# Meeting a Charged Helical Face: Binder Design Against eL31

What are we trying to bind? The target is eL31, a protein of the large ribosomal subunit, here from an archaeon of the TACK group.

Target sequence: MAEERKIFLRLGRIVREKYPRRRRAAGEVRTIRRIVARIMKIDQEKVKIDPLLNEIIWSRGNNPPRRLRISVEYDEEEGLATVKPLFE

Where does the binder sit? It covers two target helices, one carrying R13, I14, E17 and K18, the other R34, I35, R38 and I39. Beside them lie strand residues R5, I7, F8, L9 and R10, and the loop residue K41. So the site is mostly positive, with greasy patches between the charges and one acid, E17.

The binder is a 90-residue helical miniprotein, and its helices 2, 3 and 4 face the target.

Starting design: MSDLELQIEAVKYFIRMLRAKSSEEFERLYDEVFELIKKNKKNMPKSRDDMLVNLAYADFIFNAGTNYEEAAKEFEELYEKLKRKLEKEQ

Co-folded model of the target and the binder:
């Protein structure tokens, strides 16, 4: 069964605490993967970041969004979660 | 405080956050635990990372408005695991 979950994340303080300025965009992607894995109760390897979401996170270089709305689509048959930007 | 003691304190905050009676109480607890984690950053890089992910998770649950008690029970289980580990180290 496929399932969609709409998630709001406050990432700015956490990412800035975890990563130096030059690594924040990559760090935000990594942090989102970890959070989604925790929410969905799956291994991080099973979380796929949609290319468009990655583009949005990198769109300002190493100055990623501090708050982000995402859509997580879970494919029960594959055990995979795909993380996409949510534009609402 | 030791790394394990810090982890235990942080989990206690996460449980309290998930049982907060207002957004104001939640935000106060968030700020307190964030500053606690930040203050101890020199000594605990890996555990700090895990604590920050758990903070983001608690924040997600509270803002989603559902599954508070299930999440709080998960943190209580973690709390008990950490307490047993601390006893072993003493």
């Amino acid at each position: 069964m496929a399932e969609e979950r709409k998630i709001f994340l406050r990432l700015g303080r956490i990412v800035r605490e975890k990563y130096p300025r030059r690594r924040r965009a990559a760090g935000e992607v990594r942090t989102i993967r970890r959070i989604v894995a925790r929410i969905m109760k799956i291994d991080q390897e099973k979380v796929k970041i949609d290319p468009l979401l990655n583009e949005i996170i990198w769109s300002r270089g190493n100055n990623p969004p501090r708050r982000l709305r995402i859509s997580v689509e879970y494919d029960e048959e594959e055990g995979l979660a795909t993380v996409k930007p949510l534009f609402e | 405080m030791s790394d394990l003691e810090l982890q235990i304190e942080a989990v206690k905050y996460f449980i309290r956050m998930l049982r907060a009676k207002s957004s104001e109480e939640f935000e106060r607890l968030y700020d307190e635990v964030f500053e606690l984690i930040k203050k101890n950053k020199k000594n605990m890089p890996k555990s700090r990372d895990d604590m920050l992910v758990n903070l983001a998770y608690a924040d997600f649950i509270f803002n989603a408005g559902t599954n508070y008690e299930e999440a709080a029970k998960e943190f209580e289980e973690l709390y008990e695991k950490l307490k047993r580990k601390l006893e072993k180290e003493q």

Structures and binding effects alike are computed, not measured; they are plausible, but remain predictions.

## E27->K/D49->N

Does the E27->K/D49->N variant retain less affinity for the target than the starting design, which is the best design so far? Yes, it is predicted to retain far less, so the start stands. On binder helix 2, E27 forms a salt bridge with the target's R10; K27 makes no lasting contact. On helix 3, D49 bridges target K18 and R34, while N49 keeps only a hydrogen bond to K18 and some packing. The likely reason is charge: both mutations remove an acid from a basic site. Which one costs more cannot be told.

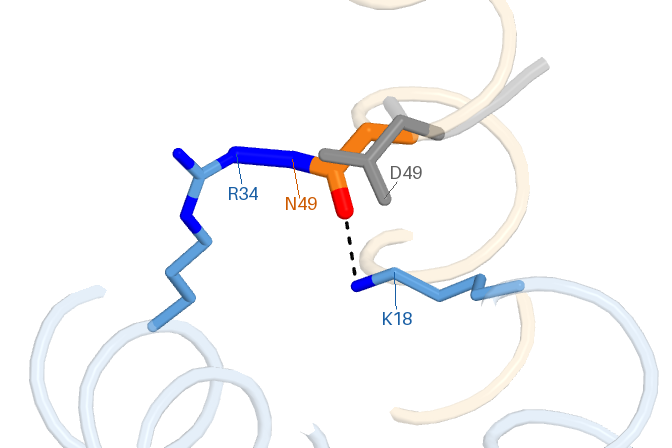
Close-up of D49->N with the target's K18 and R34; the old side chain is gray, the new one orange and the target's residues blue. Dashes in these pictures mark polar contacts in a single prediction; the text counts only contacts that most of the models share.

## R48->Y/F60->Y

Would R48->Y/F60->Y make the binder better? Probably, yes: the model ranks it higher, and both mutations are carried forward. Both positions are on helix 3. R48 pairs with the target's E17 through a salt bridge, and Y48 replaces that with a hydrogen bond. Y60 keeps the packing of F60 against target I7 and I39, adding a hydroxyl to the same ring. Perhaps a polar group is welcome at the edge of this greasy patch, but the contacts do not show it, nor which mutation helps.

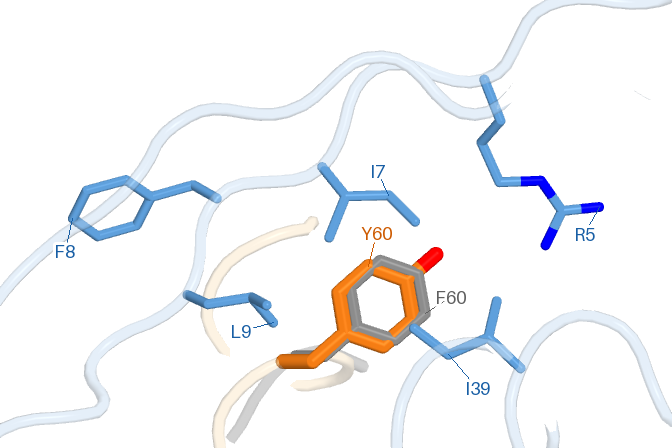
Close-up of F60->Y with the target's R5, I7, F8, L9 and I39.

## E27->Y/Y57->D/Y60->F

Indicate whether E27->Y/Y57->D/Y60->F raises, lowers, or preserves binding to the target. It lowers it, by a large predicted margin, and the best design so far is kept. Before the change, E27 bridges target R10, Y57 lies against target R38 and I39, and Y60 covers I7 and I39. Afterwards the model cannot place the binder reliably, so the new contacts cannot be read. One plausible factor is that Y57->D gives up an aromatic ring that covers a greasy residue, but three changes arrive together.

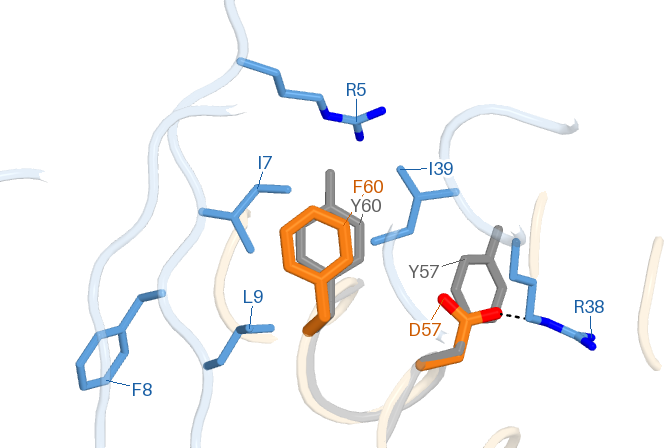
Close-up of Y57->D and Y60->F with the target's R5, I7, F8, L9, R38 and I39.

## D3->E/P45->K/N54->E

In what direction, if any, would D3->E/P45->K/N54->E move binding to the target? Upward, according to the prediction, and this becomes the best design so far. Residues 3 and 45, on helix 1 and in a loop, touch nothing on the target before or after. On helix 3, N54 has a hydrogen bond to the target's R38; E54 turns it into a salt bridge and packs there too. Binder L52 also gains contact with target I14. Acid meeting arginine is the natural explanation, though the other two mutations are not tested apart from it.

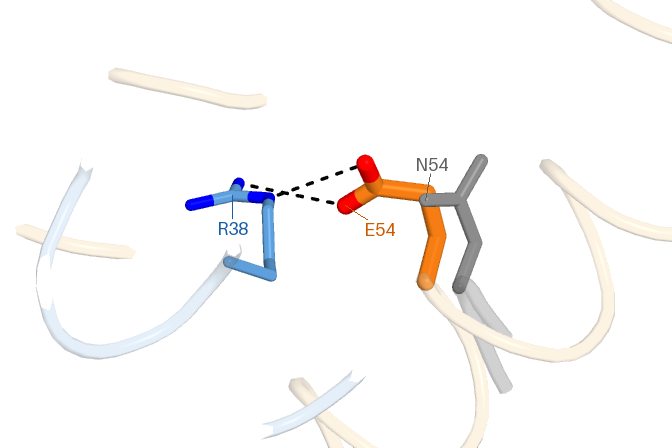
Close-up of N54->E with the target's R38.

## Y48->K/E54->W

Does the Y48->K/E54->W variant retain less affinity for the target than the best design so far? Yes, the prediction is that it retains less, and it is set aside. K48 gains a salt bridge with the target's E17 where Y48 has a hydrogen bond. W54 still packs on target R38 but loses the salt bridge of E54, and binder E74, on helix 4, lets go of R38 as well. A new charge pair at 48 does not rescue the design; the lost acid beside R38 may outweigh it.

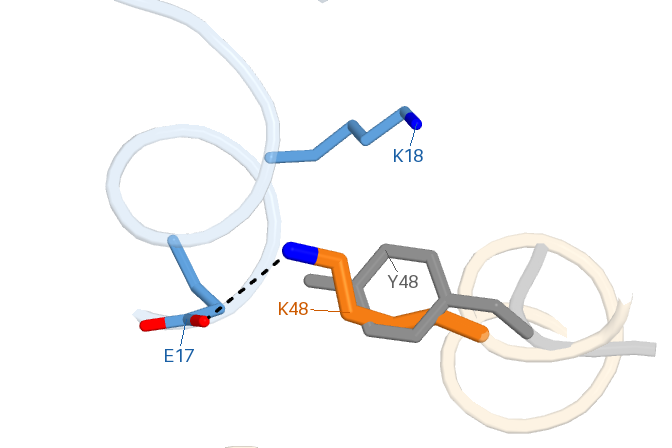
Close-up of Y48->K with the target's E17 and K18.

## K38->N/Y57->G

Would K38->N/Y57->G make the binder better? Probably not; it looks much worse, and the best design so far remains. On helix 2, N38 still rests against the target's E17, as K38 does. On helix 3 the difference is starker: Y57 covers target R38 and I39, and G57, with no side chain, reaches neither. The Y48 hydrogen bond to E17 and the contact of binder N63 with target F8 also go. The missing ring is a reasonable suspect, though glycine can also loosen a helix.

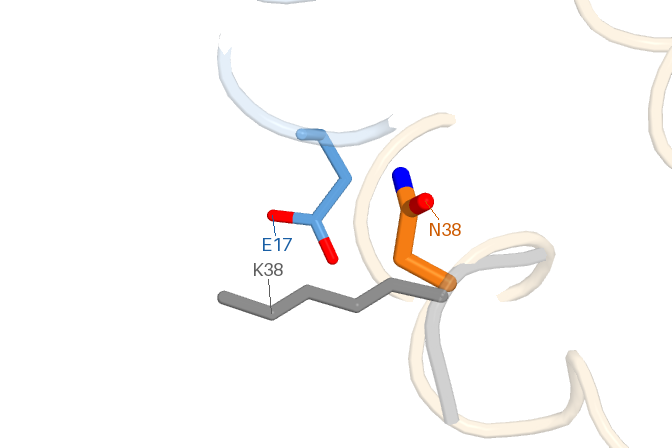
Close-up of K38->N with the target's E17.

## F34->H/K38->H

Indicate whether F34->H/K38->H raises, lowers, or preserves binding to the target. It is expected to lower it, so neither mutation is kept. Both residues sit on helix 2. F34 packs against target R13, I14 and E17; H34 keeps R13 and E17 but loses I14. H38 holds on to E17 and adds a hydrogen bond. Histidine is more polar than phenylalanine, which probably suits a greasy neighbour like I14 less well. Y48 also drops its hydrogen bond to E17, so the blame may be shared.

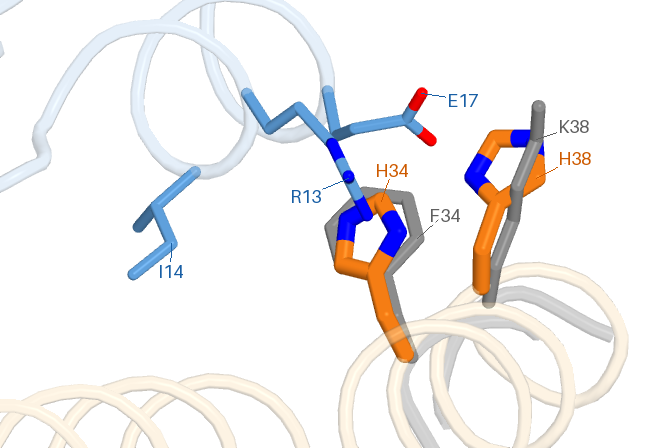
Close-up of F34->H and K38->H with the target's R13, I14 and E17.

## E27->D/D50->Q/Y57->K

In what direction, if any, would E27->D/D50->Q/Y57->K move binding to the target? Downward, and by a lot in the model, so the best design so far holds its place. D27 keeps the salt bridge with the target's R10. Q50, on helix 3, loses the bridge that D50 makes with target R34 and has only marginal contact left. K57 puts a positive charge near target R38, where Y57 had packed. Repulsion there, plus a lost acid at 50, would fit the drop, but the two are not separated.

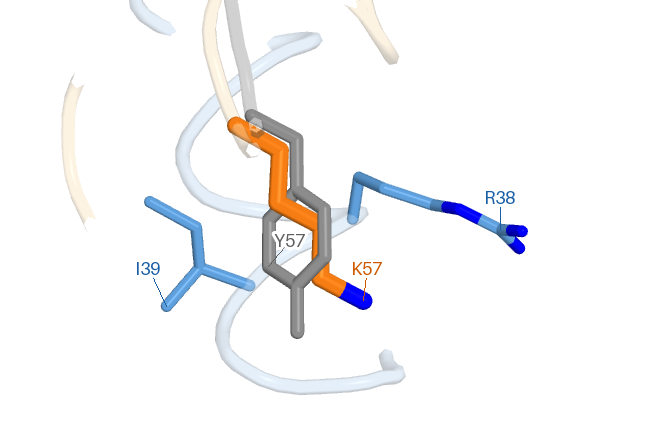
Close-up of Y57->K with the target's R38 and I39.

## V53->I/K73->D

Does the V53->I/K73->D variant retain less affinity for the target than the best design so far? No, it is predicted to retain about the same, and with no gain it is not adopted. On helix 3, V53 packs on target R34 and R38; I53 packs on R34 and I35 instead. Residue 73, on helix 4, has no target contact either way. Valine and isoleucine are both greasy and close in size, so a similar result is unsurprising.

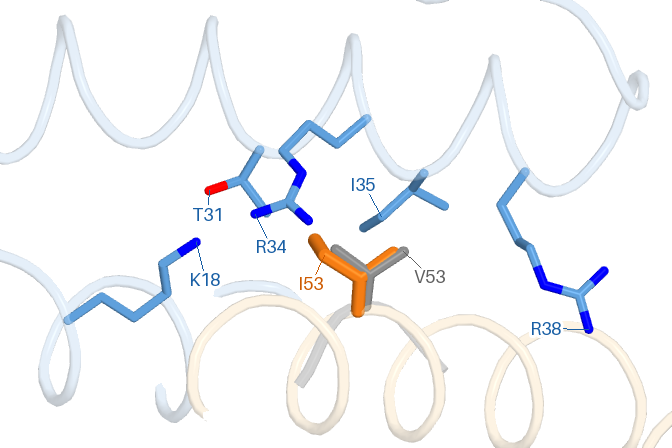
Close-up of V53->I with the target's K18, T31, R34, I35 and R38.

## E27->D/K38->Q/Y60->F

Would E27->D/K38->Q/Y60->F make the binder better? Probably not; it looks worse, and the best design so far continues. D27 now has only slight contact with the target's R10, perhaps because aspartate is shorter than glutamate. Q38 packs on target E17 and adds a hydrogen bond. F60 touches target I7 and I39 just as Y60 does, so its contacts reveal no loss. Elsewhere, D49 gives up its salt bridge with K18, and L52 its contact with I14. The cause stays open among these.

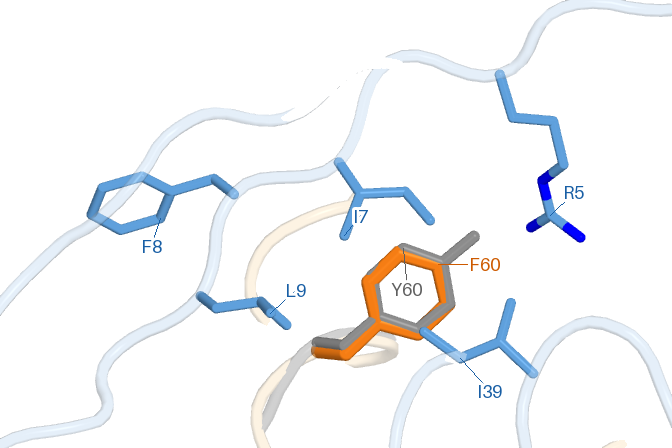
Close-up of Y60->F with the target's R5, I7, F8, L9 and I39.

## D31->Q/D59->Y

Indicate whether D31->Q/D59->Y raises, lowers, or preserves binding to the target. The model says it lowers it, heavily, and both acids stay in the best design so far. D31, on helix 2, forms a salt bridge with the target's R13; D59, on helix 3, forms one with target R10. With both replaced by uncharged residues, the binder's placement is no longer predicted with confidence. Losing two acids opposite two arginines is a likely cause, though the pair is changed together.

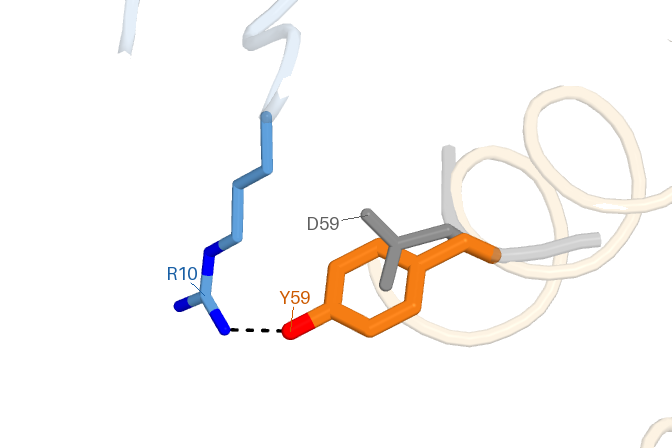
Close-up of D59->Y with the target's R10.

## F34->Y/Y60->N

In what direction, if any, would F34->Y/Y60->N move binding to the target? Downward, with a large predicted loss, so the best design so far is unchanged. Y34 keeps its packing on the target's R13 but no longer meets I14 or E17. N60 still touches target I39 and loses I7. Asparagine is small and polar, a poor cover for two isoleucines, while the hydroxyl on Y34 may sit badly in a spot that F34 fills. Either could matter more.

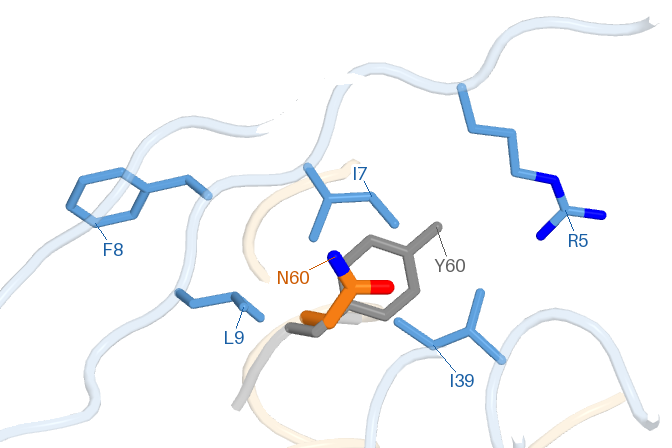
Close-up of Y60->N with the target's R5, I7, F8, L9 and I39.

## D59->E/A64->F

Does the D59->E/A64->F variant retain less affinity for the target than the best design so far? Yes, it is modelled as retaining less, and it goes no further. Oddly, the contacts look richer. E59 keeps the salt bridge with the target's R10 and packs on it; F64, also on helix 3, reaches target I7 and F8, where A64 touches nothing. Only the contact between binder N63 and F8 disappears. The contacts do not explain this result, a reminder that a longer list of contacts need not come with a better prediction.

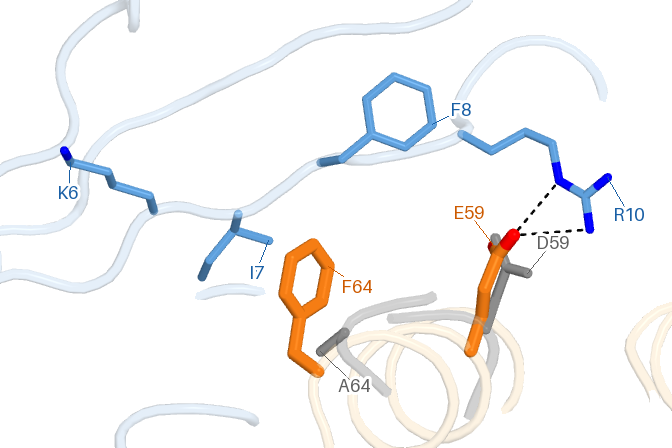
Close-up of D59->E and A64->F with the target's K6, I7, F8 and R10.

## E27->D/F34->M/D49->L

Would E27->D/F34->M/D49->L make the binder better? Probably not; it looks far worse, and the best design so far is retained. D27 hardly reaches the target's R10. M34 packs on target R13 alone, without the I14 and E17 contacts of F34. L49 lies against target K18 and R34, but cannot form the salt bridges that D49 has with both. A greasy side chain between two positive ones is a likely weakness, in company with the other two changes.

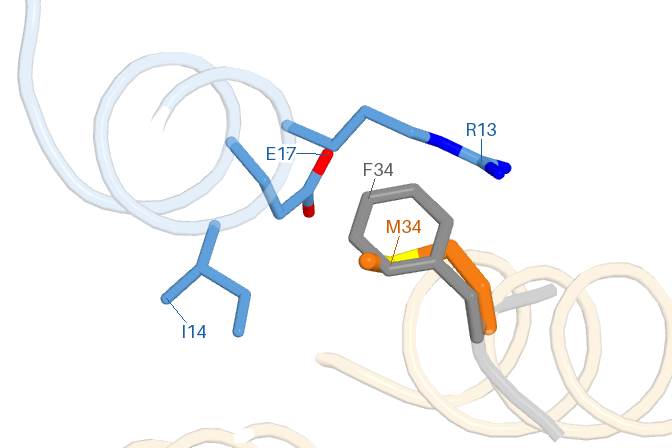
Close-up of F34->M with the target's R13, I14 and E17.

## E27->K/D49->Q

Indicate whether E27->K/D49->Q raises, lowers, or preserves binding to the target. It lowers it, and the predicted fall is large; the best design so far stays. K27 has no lasting contact with the target's R10, and Q49 has none with K18 or R34, so the salt bridges at both positions are gone. The binder also shifts in its modelled placement. Removing two acids that face a basic surface plausibly accounts for the predicted drop, but the shift makes single contacts harder to judge.

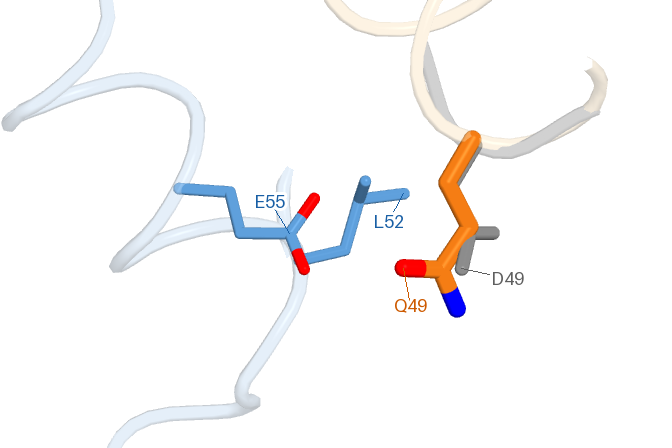
Close-up of D49->Q, with the old binder laid onto the new pose and the target's L52 and E55 drawn.

## E35->H/K38->H/L52->F

In what direction, if any, would E35->H/K38->H/L52->F move binding to the target? No clear direction; it is predicted to stay put, and the best design so far is not replaced. E35, on helix 2, only grazes the target's R13, and H35 loses even that. H38 still packs on target E17 and gains a hydrogen bond. F52, on helix 3, keeps I14 and K18 and adds E17. One greasy side chain replaces another at 52, which may be why the site accepts it.

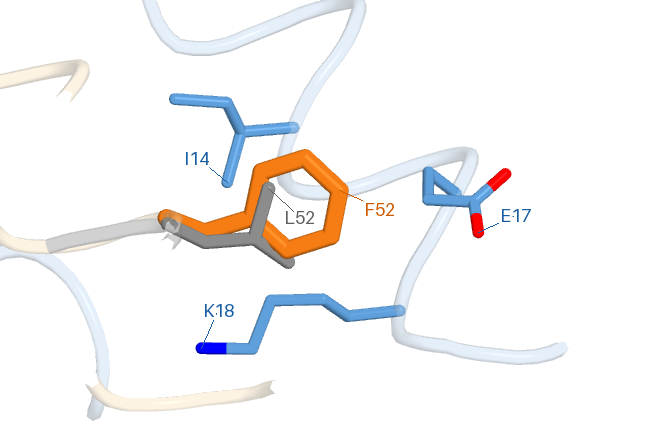
Close-up of L52->F with the target's I14, E17 and K18.

## E27->R/D31->E/K38->G

Does the E27->R/D31->E/K38->G variant retain less affinity for the target than the best design so far? Yes, far less by prediction, and none of the three is kept. R27 makes no steady contact with the target's R10, which carries the same charge. E31 preserves the salt bridge with target R13, yet binder Y30 stops packing there. G38 has almost nothing left to offer E17. The charge reversal at 27 is a sensible suspect, not a proven one.

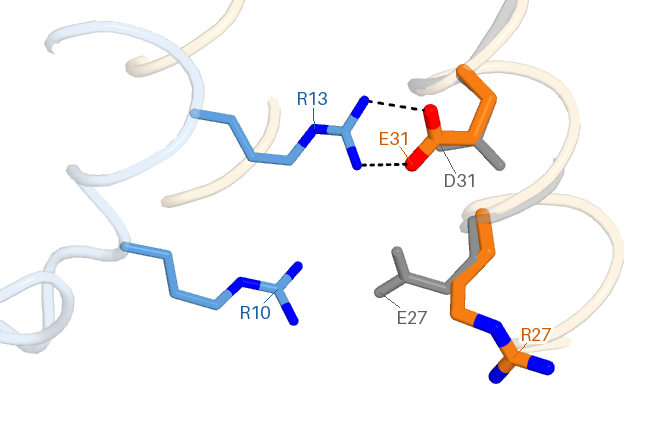
Close-up of E27->R and D31->E with the target's R10 and R13.

## V53->E/E54->D/Y57->N

Would V53->E/E54->D/Y57->N make the binder better? Probably not; it looks much worse, and the best design so far survives. E53 gains salt bridges with the target's K18, R34 and R38, and D54 keeps its own with R38. But N57 only skims R38 and I39, where Y57 packs firmly, and L52, N63 and E74 each lose a contact. Added charge apparently does not make up for lost cover, though three mutations share the result.

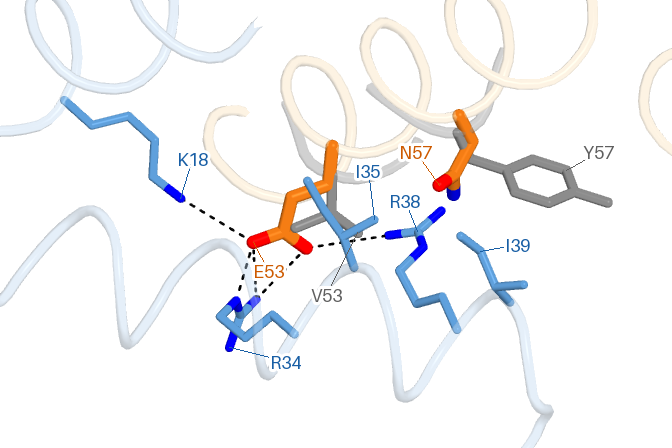
Close-up of V53->E and Y57->N with the target's K18, R34, I35, R38 and I39.

## F26->E/E35->R

Indicate whether F26->E/E35->R raises, lowers, or preserves binding to the target. It is predicted to lower it, so the best design so far is kept. Both residues are on helix 2 at the rim: F26 has a faint contact with the target's R10, E35 with R13, and neither replacement holds a steady one. R35 brings positive charge towards a positive region, which may hurt. The contact changes are small, however, and explain the drop only in part.

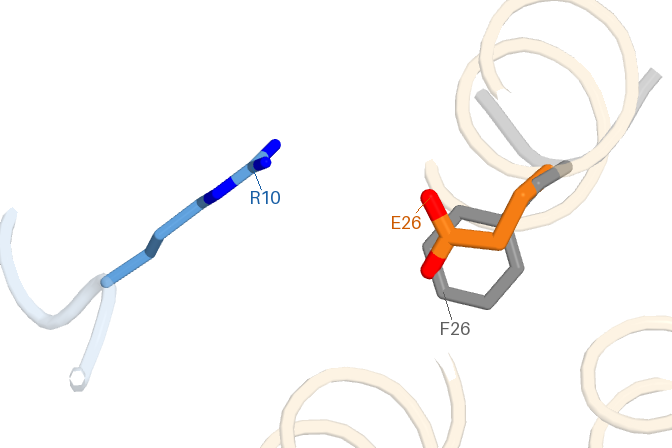
Close-up of F26->E with the target's R10.

## The design that stands

Which design is best overall? It is the one reached with D3->E/P45->K/N54->E, built on R48->Y/F60->Y. It is predicted to bind far better than the start, and its modelled interface is confident.

Final design: MSELELQIEAVKYFIRMLRAKSSEEFERLYDEVFELIKKNKKNMKKSYDDMLVELAYADYIFNAGTNYEEAAKEFEELYEKLKRKLEKEQ

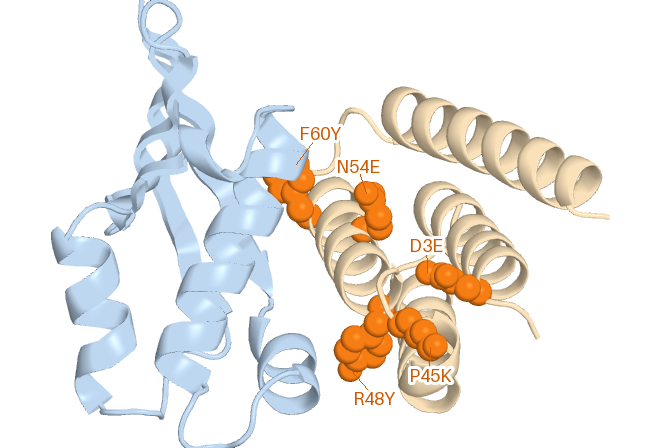
The whole final complex, with the target pale blue, the binder pale orange, and the side chains that differ from the start shown as orange spheres.

## What this target wants from a binder

What do the predictions favor? First, acids opposite the target's basic residues. Binder E27 and D59 face R10, D31 faces R13, D49 faces K18 and R34, D50 faces R34, and E54 and E74 face R38, with E74 also reaching K41. Designs that lose acids at 27, 31, 49, 50, 54 or 59 are all predicted to fare worse, though always with other changes present. Keeping the charge is no guarantee either: the designs with D27, E31, D54 or E59 also fall in the ranking.

Second, greasy or aromatic cover between those charges. Y57 over R38 and I39 looks important, since aspartate, glycine, lysine and asparagine there all accompany large predicted losses. F34 seems to suit its place over R13, I14 and E17 better than histidine, tyrosine or methionine. Tyrosine at 60 is favored, tentatively, over phenylalanine and asparagine. Positions 53 and 52 appear more forgiving, accepting isoleucine and phenylalanine respectively.

Facing E17, the choice is looser. Y48 belongs to the best design although it gives up a salt bridge, and histidine at 38 appears in a design that is predicted to hold level.

What is best avoided? Positive charge near R10 or R38, small or polar replacements for the central aromatics, and the assumption that extra contacts always help. Since every design here changes at least two residues, these remain leanings, to be tested one mutation at a time.